User: What chemical problem does a binder face on the EFR1 family ferrodoxin from Clostridium beijerinckii?

Expert: The site mixes greasy side chains, exposed strand backbone and charged helical residues. A binder has to cover the nonpolar surface while finding partners for the polar groups it takes away from water. All structures here, and every gain, loss or tie, are computational estimates rather than measurements.

User: These are the sequences.

Target: MIIEEDTILYFSGTGNSLQVANDIARELGNFNLCEITSLVAKEKIKIEGKTLGIVFPVIYNRLPLVVERITKKLEINKDTYVFAVATHGGTPAEVLNKLKKLLQNNNIMLNSGFLLHMPLNNIFAFRSISIEKQNKIFQKKNIK

Starting 77-residue minibinder: MSEVEELAKLSEYLSFNRPGLEILRKYLEAKKRGDEEAARKYLRDARKYAKIFRALYRIARRYLREYERERERERER

A model of the two together, with the target as the first chain:
Amino acid sequence: MIIEEDTILYFSGTGNSLQVANDIARELGNFNLCEITSLVAKEKIKIEGKTLGIVFPVIYNRLPLVVERITKKLEINKDTYVFAVATHGGTPAEVLNKLKKLLQNNNIMLNSGFLLHMPLNNIFAFRSISIEKQNKIFQKKNIK
Amino acid sequence: MSEVEELAKLSEYLSFNRPGLEILRKYLEAKKRGDEEAARKYLRDARKYAKIFRALYRIARRYLREYERERERERER
């Protein structure tokens, strides 16, 4: 399978990562969105765009299995810029390092990784989270 | 919420900073040694990083503002 455009591969989980992927594509312009679950049956996926994004949620402090599987099937041009965005509710740091290593095993460099803290992993939760709960999460993450 | 607290929250939402600075440093080193091909590559990478970072920063700010607006509406009911 060959995709010729700049592309964001995403795994939605609960929907937050789909919203993030869609919003990133809108902000950047001219990006193709592909759900990773629709691609895992392919043996090889060649992406010829200049930029590749991988957007996924942290689930149980782990890289989702479908994201891990797709890293073994990707073929990209050597000059392609690869970024990743992990959406998380608390403790995400290992997933980007694991993703980086998996991509390296397939001769792909992860150029940048970003963590987006979303206290709840669904769109409606943004409307219900209290400042007090968010401040507690924020304080625990910092120094204590 | 003060401006300092909001900036602290935004910086916790988005882990960013060091890869952008490292790319810029490599660009400056390539320019200093006259390696124009490497310099062009690092400049492209720096521009890509900055564009993606700015997009994510705008998105994170919008999510935080929507969250705060929803809580104000709940209070007014």

How do they meet?

Expert: The binder's third helix lies across the target's Ile24, Leu28, Tyr81, Phe83 and Phe114, with arginines reaching the target's Asp23 and Glu27. The binder's Tyr13 and Ser15 form backbone hydrogen bonds with the target's His117 and Leu115. Each round mutates the reference, the best binder so far.

User: What does E12W+L14F+Y67I do?

Expert: Predicted affinity is about unchanged. The binder settles differently, its residues 12 and 14 leaving the target's Phe138 and Phe114. Its Tyr67, in the third helix, hydrogen-bonds to the backbone of target residues 129 to 131, whereas isoleucine only grazes the target's Asn121 and Asn122. Those starting contacts may be worth little, and the reference stays.

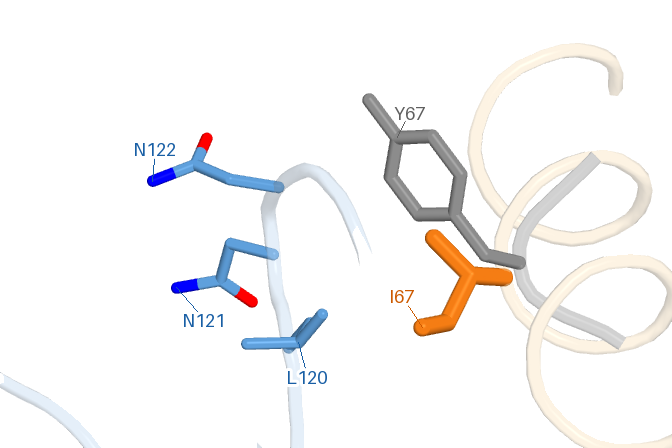
Y67I near the target's Leu120, Asn121 and Asn122, with the old binder overlaid on the new pose, the old side chain gray, the new one orange and target residues blue. In every panel, a dashed line is a polar contact in that particular model; the discussion ignores those that don't recur across predictions.

User: And E74D?

Expert: It scores level with the reference and is not kept. Near the binder's C-terminus, Glu74 only brushes the target's Arg127, and the shorter aspartate has no lasting partner. The binder moves, but there seems to be little to lose here.

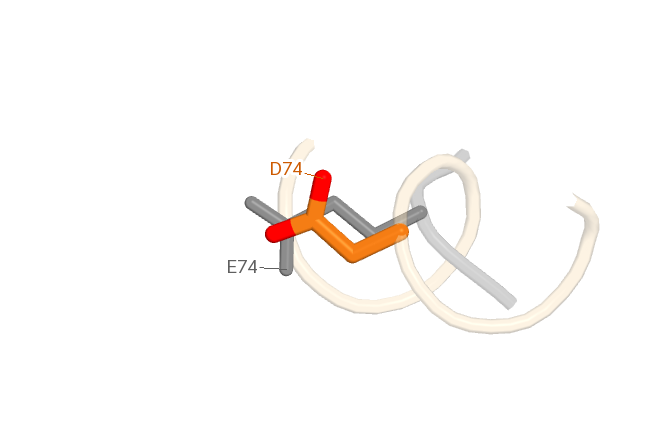
E74D with the old binder overlaid, and no target residue near enough to draw.

User: What about K9R+Y49K+L64Q?

Expert: The combination is expected to hurt and is dropped. The binder's Tyr49, in the third helix, rests against the target's Ser112 and Phe114, while lysine turns to the target's Tyr81 in an altered pose. Binder residue 9 stays off the interface, and its Gln64 skims the target's Ile123 and Ala125. Losing the ring is a plausible cause, though not an isolated one.

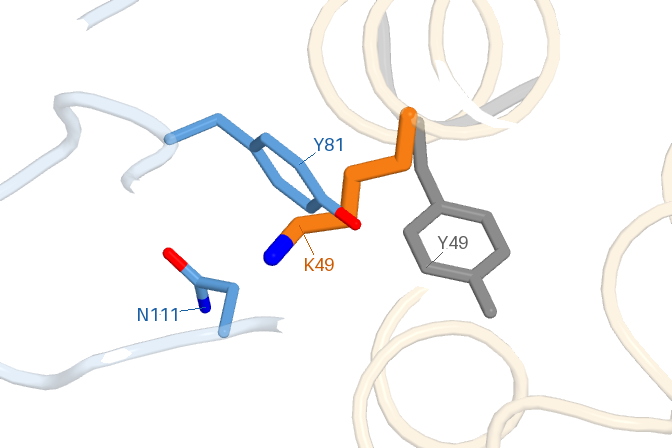
Y49K with the target's Tyr81 and Asn111, the old binder overlaid.

User: How does A8R+I52V+L56Y fare?

Expert: No real change in affinity is expected, so the reference stands. In the binder's third helix, Val52 keeps isoleucine's contacts with the target's Tyr81, Phe83 and Phe114. Its Tyr56 gives up leucine's contacts with the target's Ile24 and Val85, but reaches Leu116 and Ile131 and hydrogen-bonds to the Leu115 backbone there. The binder's Arg8 has no partner. Gains and losses may cancel as the binder repositions.

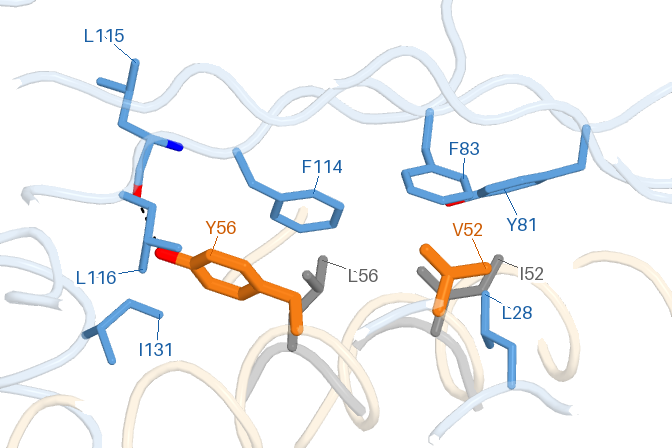
L56Y and I52V among the target's Tyr81, Phe83, Phe114, Leu115 and Leu116, the old binder overlaid.

User: What happens with S15E+P19E+Y49F?

Expert: This is a better predicted binder and becomes the reference. In the binder's second helix, Glu19 forms a salt bridge with the target's Lys100, where proline had no partner. Its Glu15 preserves the backbone bond to the target's Leu115, and its Phe49 still covers the target's Ser112 and Phe114 without a hydroxyl. In the adjusted pose, the binder's Asn17 adds a backbone bond to the target's Gly113. The salt bridge and longer pairing could both contribute, but no mutation can be credited alone.

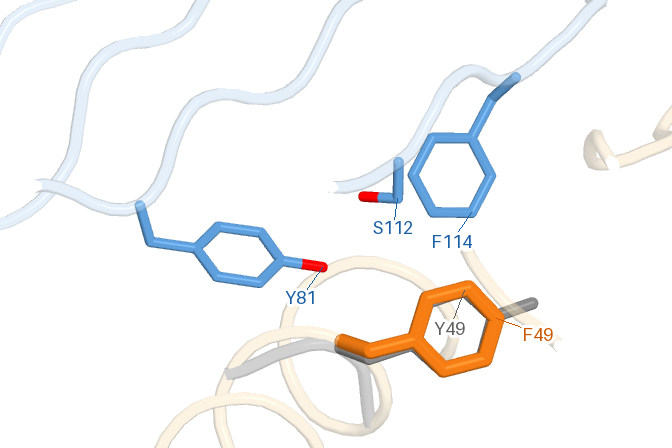
Y49F beside the target's Tyr81, Ser112 and Phe114.

User: What does F16P do on that background?

Expert: It is expected to enhance affinity and is carried forward. Both side chains, in the binder's short strand, touch the target's Phe114, but with proline the binder's Leu14 also reaches the target's Leu116. The smaller ring may let the strand sit closer, or its restricted backbone may preset the shape for pairing.

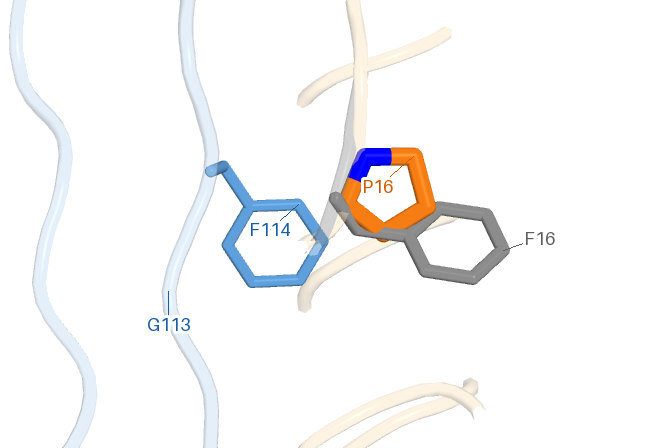
F16P next to the target's Gly113 and Phe114.

User: And E19A+L56R+Y67L?

Expert: That scores far below the reference and is discarded. No reliable bound arrangement emerges, so only the old contacts can guide us. Alanine cannot keep the salt bridge to the target's Lys100, and arginine puts a charge where the binder's Leu56 meets the target's nonpolar Ile24, Val85 and Phe114. Either could be costly. The binder's Tyr67 by now only grazes the target's Leu120.

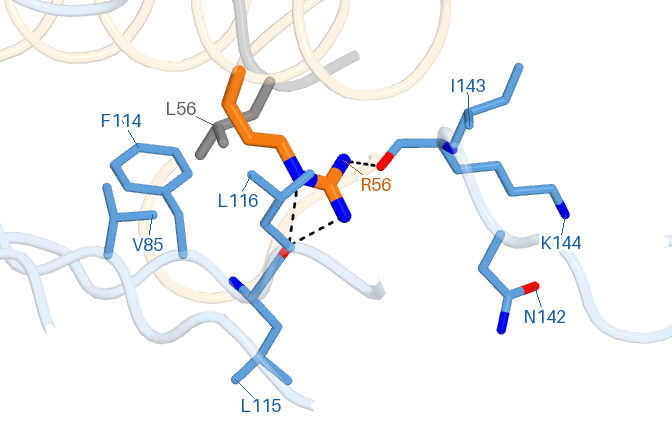
L56R with target residues including Val85, Phe114, Leu115 and Leu116.

User: What comes of E15L+N17G+E19P?

Expert: These are expected to reduce affinity and are not kept. Binder residues 15 and 17 lose their backbone bonds to the target's Leu115 and Gly113, and its Pro19 meets the target's Ile129 instead of Lys100. The binder's Tyr13 also unpairs from the target's His117. The whole segment relocates, suggesting that backbone pairing depends on the side chains around it.

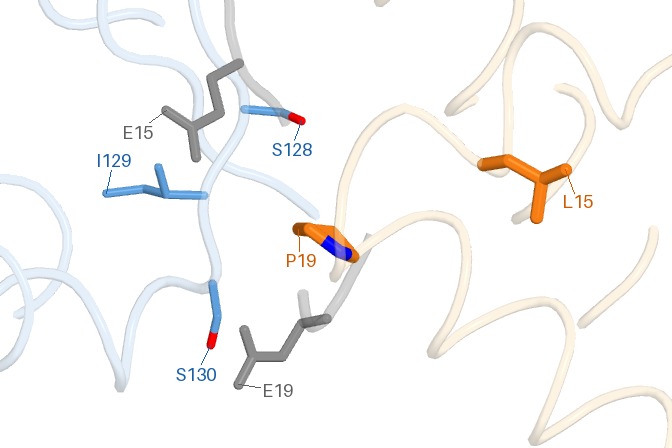
E19P and E15L with the target's Ser128, Ile129 and Ser130, the old binder overlaid.

User: Does E66N matter?

Expert: It is expected to be neutral, leaving the reference as it is. Neither glutamate nor asparagine at this late position in the binder's third helix holds on to the target, so the charge appears dispensable.

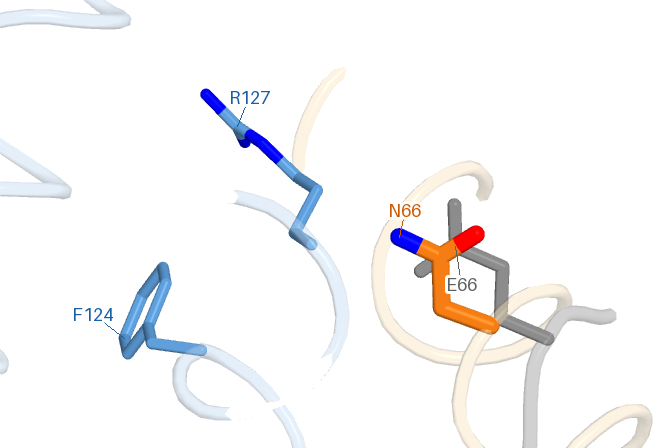
E66N near the target's Phe124 and Arg127.

User: How about K48R+K51T+A60I?

Expert: The variant scores about even and is not adopted. All three lie in the binder's third helix. Its Arg48 stays against the target's Tyr81 but trades lysine's hydrogen bonds to the target's Lys50 and Thr51 for one to the Asp79 backbone. The binder's Thr51 has weaker contact with the target's Leu28, while its Ile60 has fuller contact with the target's Leu116. These exchanges may balance.

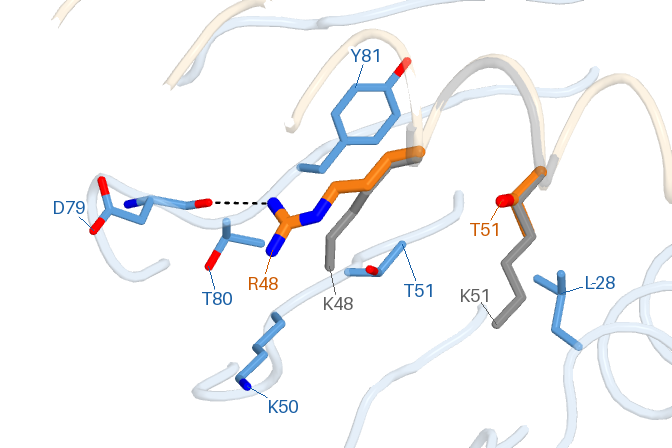
K48R and K51T with the target's Leu28, Lys50, Thr51, Asp79 and Tyr81.

User: What does L56Y do alone?

Expert: It is a much poorer predicted binder and is rejected. Tyrosine again leaves the target's Ile24 and Val85 and bonds to the target's Leu115 backbone. The binder is displaced, its Tyr13 losing the backbone bond to the target's His117 and its Leu14 leaving the target's Phe114 and Leu116. The earlier tie involved a different reference and accompanying mutations, including the smaller Val52. Tyrosine's cost thus seems to depend on context, and here it probably crowds the paired strand.

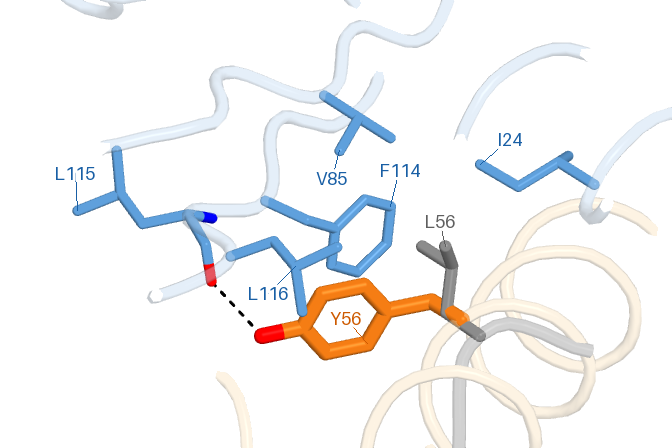
L56Y among the target's Ile24, Val85, Phe114, Leu115 and Leu116.

User: And P16Y?

Expert: It scores below the reference, so proline stays. Tyrosine still touches the target's Phe114, but the binder's Leu14 loses the target's Leu116. That contact is also missing with phenylalanine at binder position 16, suggesting that proline seats the neighboring leucine better than either aromatic residue.

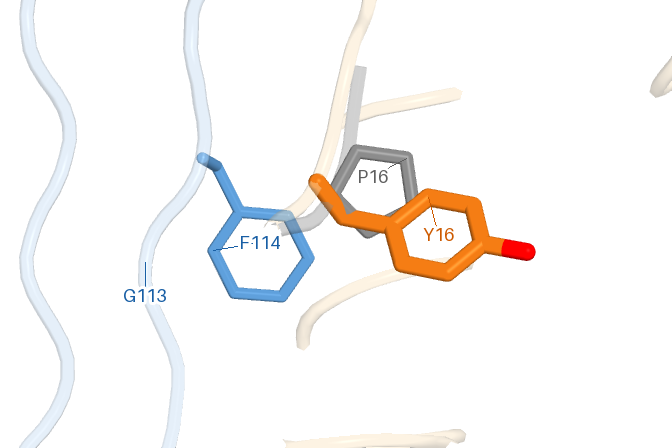
P16Y beside the target's Gly113 and Phe114.

User: What is the effect of L14Y?

Expert: It is expected to hurt badly and is dropped. In the binder's strand, Leu14 nestles against the target's Phe114 and Leu116, while tyrosine only skims them and the binder changes position. The ring probably fits poorly. Phenylalanine also lost contact here in the first round, though without a net penalty, in a combination made before leucine reached the target's Leu116.

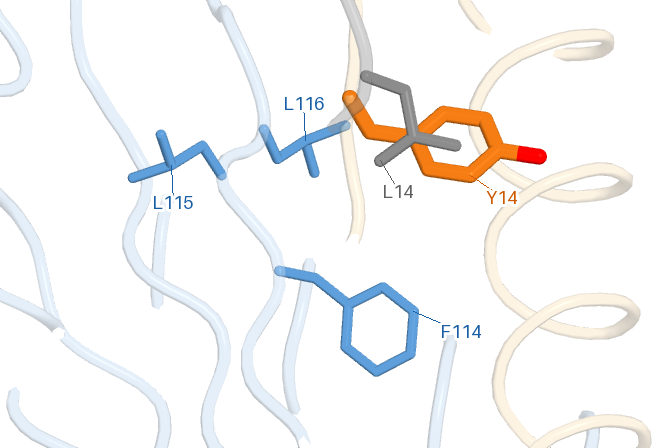
L14Y by the target's Phe114, Leu115 and Leu116.

User: What about E66L?

Expert: Predicted binding stays much the same, as does the reference. Leucine reaches the target's Ile123 and Phe126, where the binder's glutamate had no partner, but this peripheral hydrophobic contact apparently adds little.

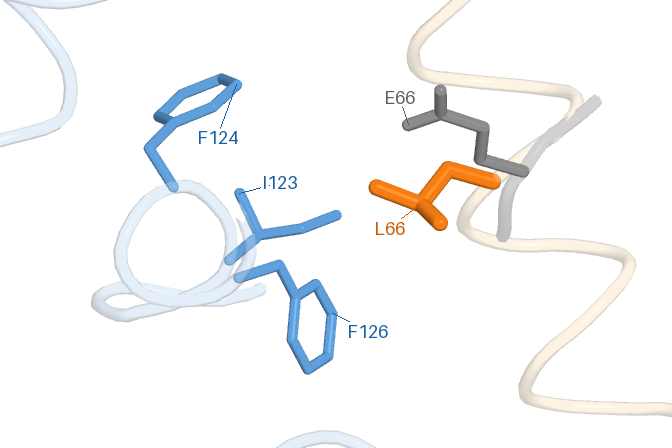
E66L with the target's Ile123, Phe124 and Phe126.

User: And E19D?

Expert: It scores on a par with the reference, which keeps glutamate. The binder's shorter aspartate still forms the salt bridge with the target's Lys100, so either acid seems to serve.

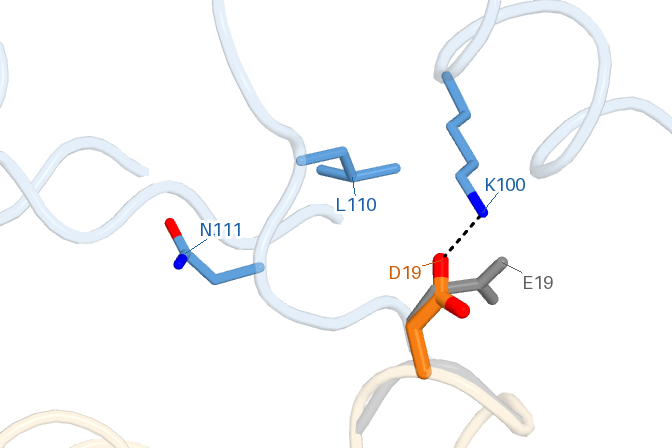
E19D near the target's Lys100, Leu110 and Asn111.

User: How does E19R+I23M+Y63F compare?

Expert: It is a poorer predicted binder and is set aside. The binder's Arg19 abandons the like-charged Lys100 of the target for Met109 and the Leu110 backbone on that chain. Its Met23, also in the second helix, loses isoleucine's contact with the target's Tyr81. Its Phe63 still touches the target's Met118 but lacks the hydroxyl that bonded to the target's Asp23. Any of these losses could contribute.

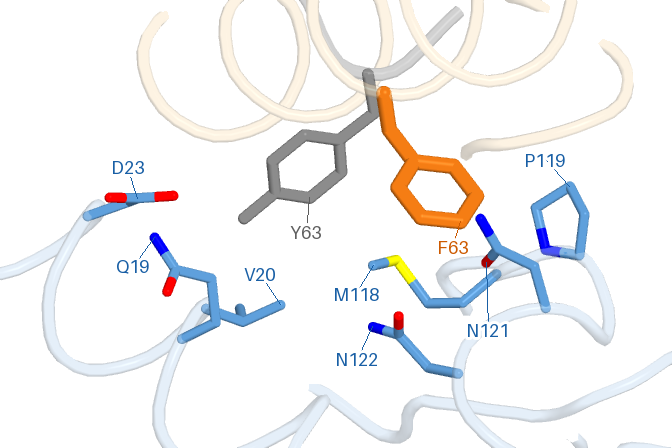
Y63F with target residues including Gln19, Asp23, Met118 and Pro119.

User: What does L14E+E15I+I59V give?

Expert: A large reduction in affinity is expected, so it is not kept. The binder's Glu14 leaves the target's Phe114 and Leu116, as might be expected of a charge facing nonpolar surface. Its Ile15 only brushes the target's Phe114, and the backbone bonds to the target's Gly113, Leu115 and His117 disappear as the binder moves. Its Val59 keeps the target's Asp23 and Ile24 but misses Glu27. The unpaired strand is the likeliest cause.

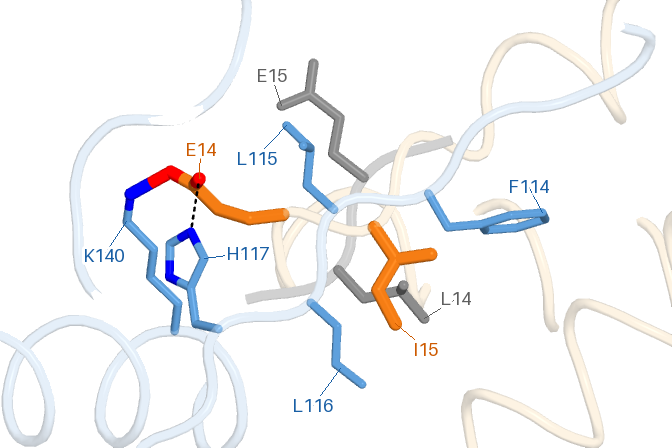
L14E and E15I with the target's Phe114, Leu115, Leu116, His117 and Lys140.

User: And E66K?

Expert: It is expected neither to help nor to hurt, and the reference holds. Lysine gains contact with the target's Phe124, yet acidic, neutral, greasy and basic residues all fare alike at this binder position.

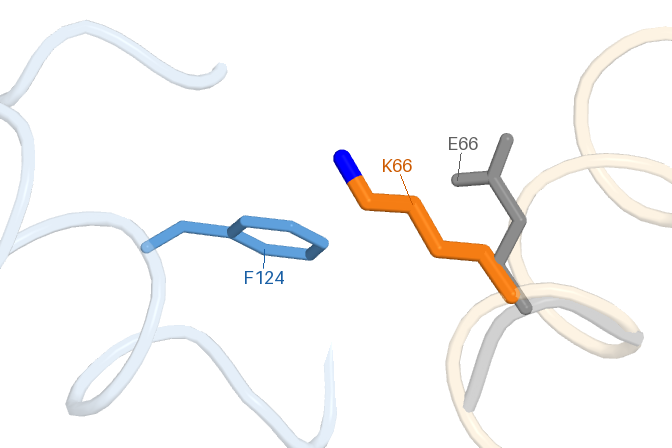
E66K beside the target's Phe124.

User: What happens with I52Y?

Expert: It is expected to reduce affinity and is not adopted. Tyrosine keeps isoleucine's contacts with the target's Tyr81, Phe83 and Phe114, adds the target's Leu28 and Phe31, and hydrogen-bonds to its Thr51. However, the binder's Lys48 loses its own bond to that threonine, and the binder's Ile23 and Ala55 leave the target's Tyr81 and Glu27, respectively. With valine tolerated in an earlier combination, excess bulk is a reasonable explanation.

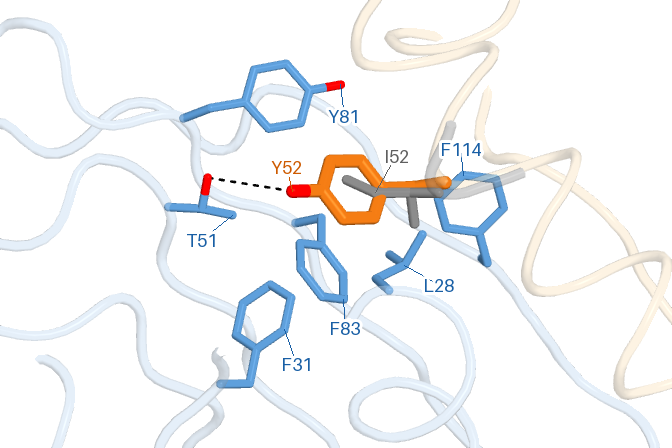
I52Y among the target's Leu28, Phe31, Thr51, Tyr81, Phe83 and Phe114.

User: Which design comes out best overall?

Expert: The one carrying S15E+F16P+P19E+Y49F. It is a far better predicted binder than the start, with a confidently modelled interface.

Its sequence: MSEVEELAKLSEYLEPNREGLEILRKYLEAKKRGDEEAARKYLRDARKFAKIFRALYRIARRYLREYERERERERER

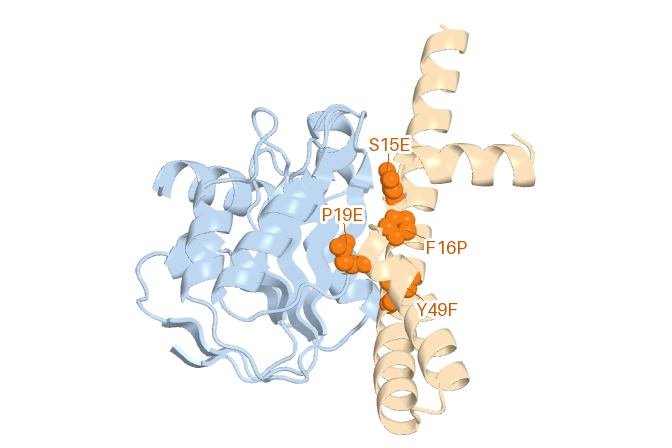
The final complex, with the target pale blue, the binder pale orange and side chains that differ from the start as orange spheres.

User: So what does this target want from a binder?

Expert: The predictions favor backbone pairing from binder residues 13, 15 and 17 to the target's His117, Leu115 and Gly113, supported by leucine at binder position 14 and proline at 16. They also favor a closely fitted nonpolar face around the target's Phe114, with aromatic rings at binder positions 49 and 53 and medium aliphatic side chains at 52, 56 and 59.

Around this core, the best model has an acid at binder position 19 facing the target's Lys100, arginines at 58 and 62 facing the target's Glu27 and Asp23, and a tyrosine at 63 bonding to that aspartate. The arginines are never varied, and the tyrosine only in combination. Binder positions 66 and 74 appear to matter little.

In the best design's setting, the predictions disfavor tyrosine at binder positions 14, 16, 52 and 56, and combinations that put charge into the nonpolar core or remove the acid at 19. Extra contacts are not expected to pay when they displace the paired strand or its neighbors.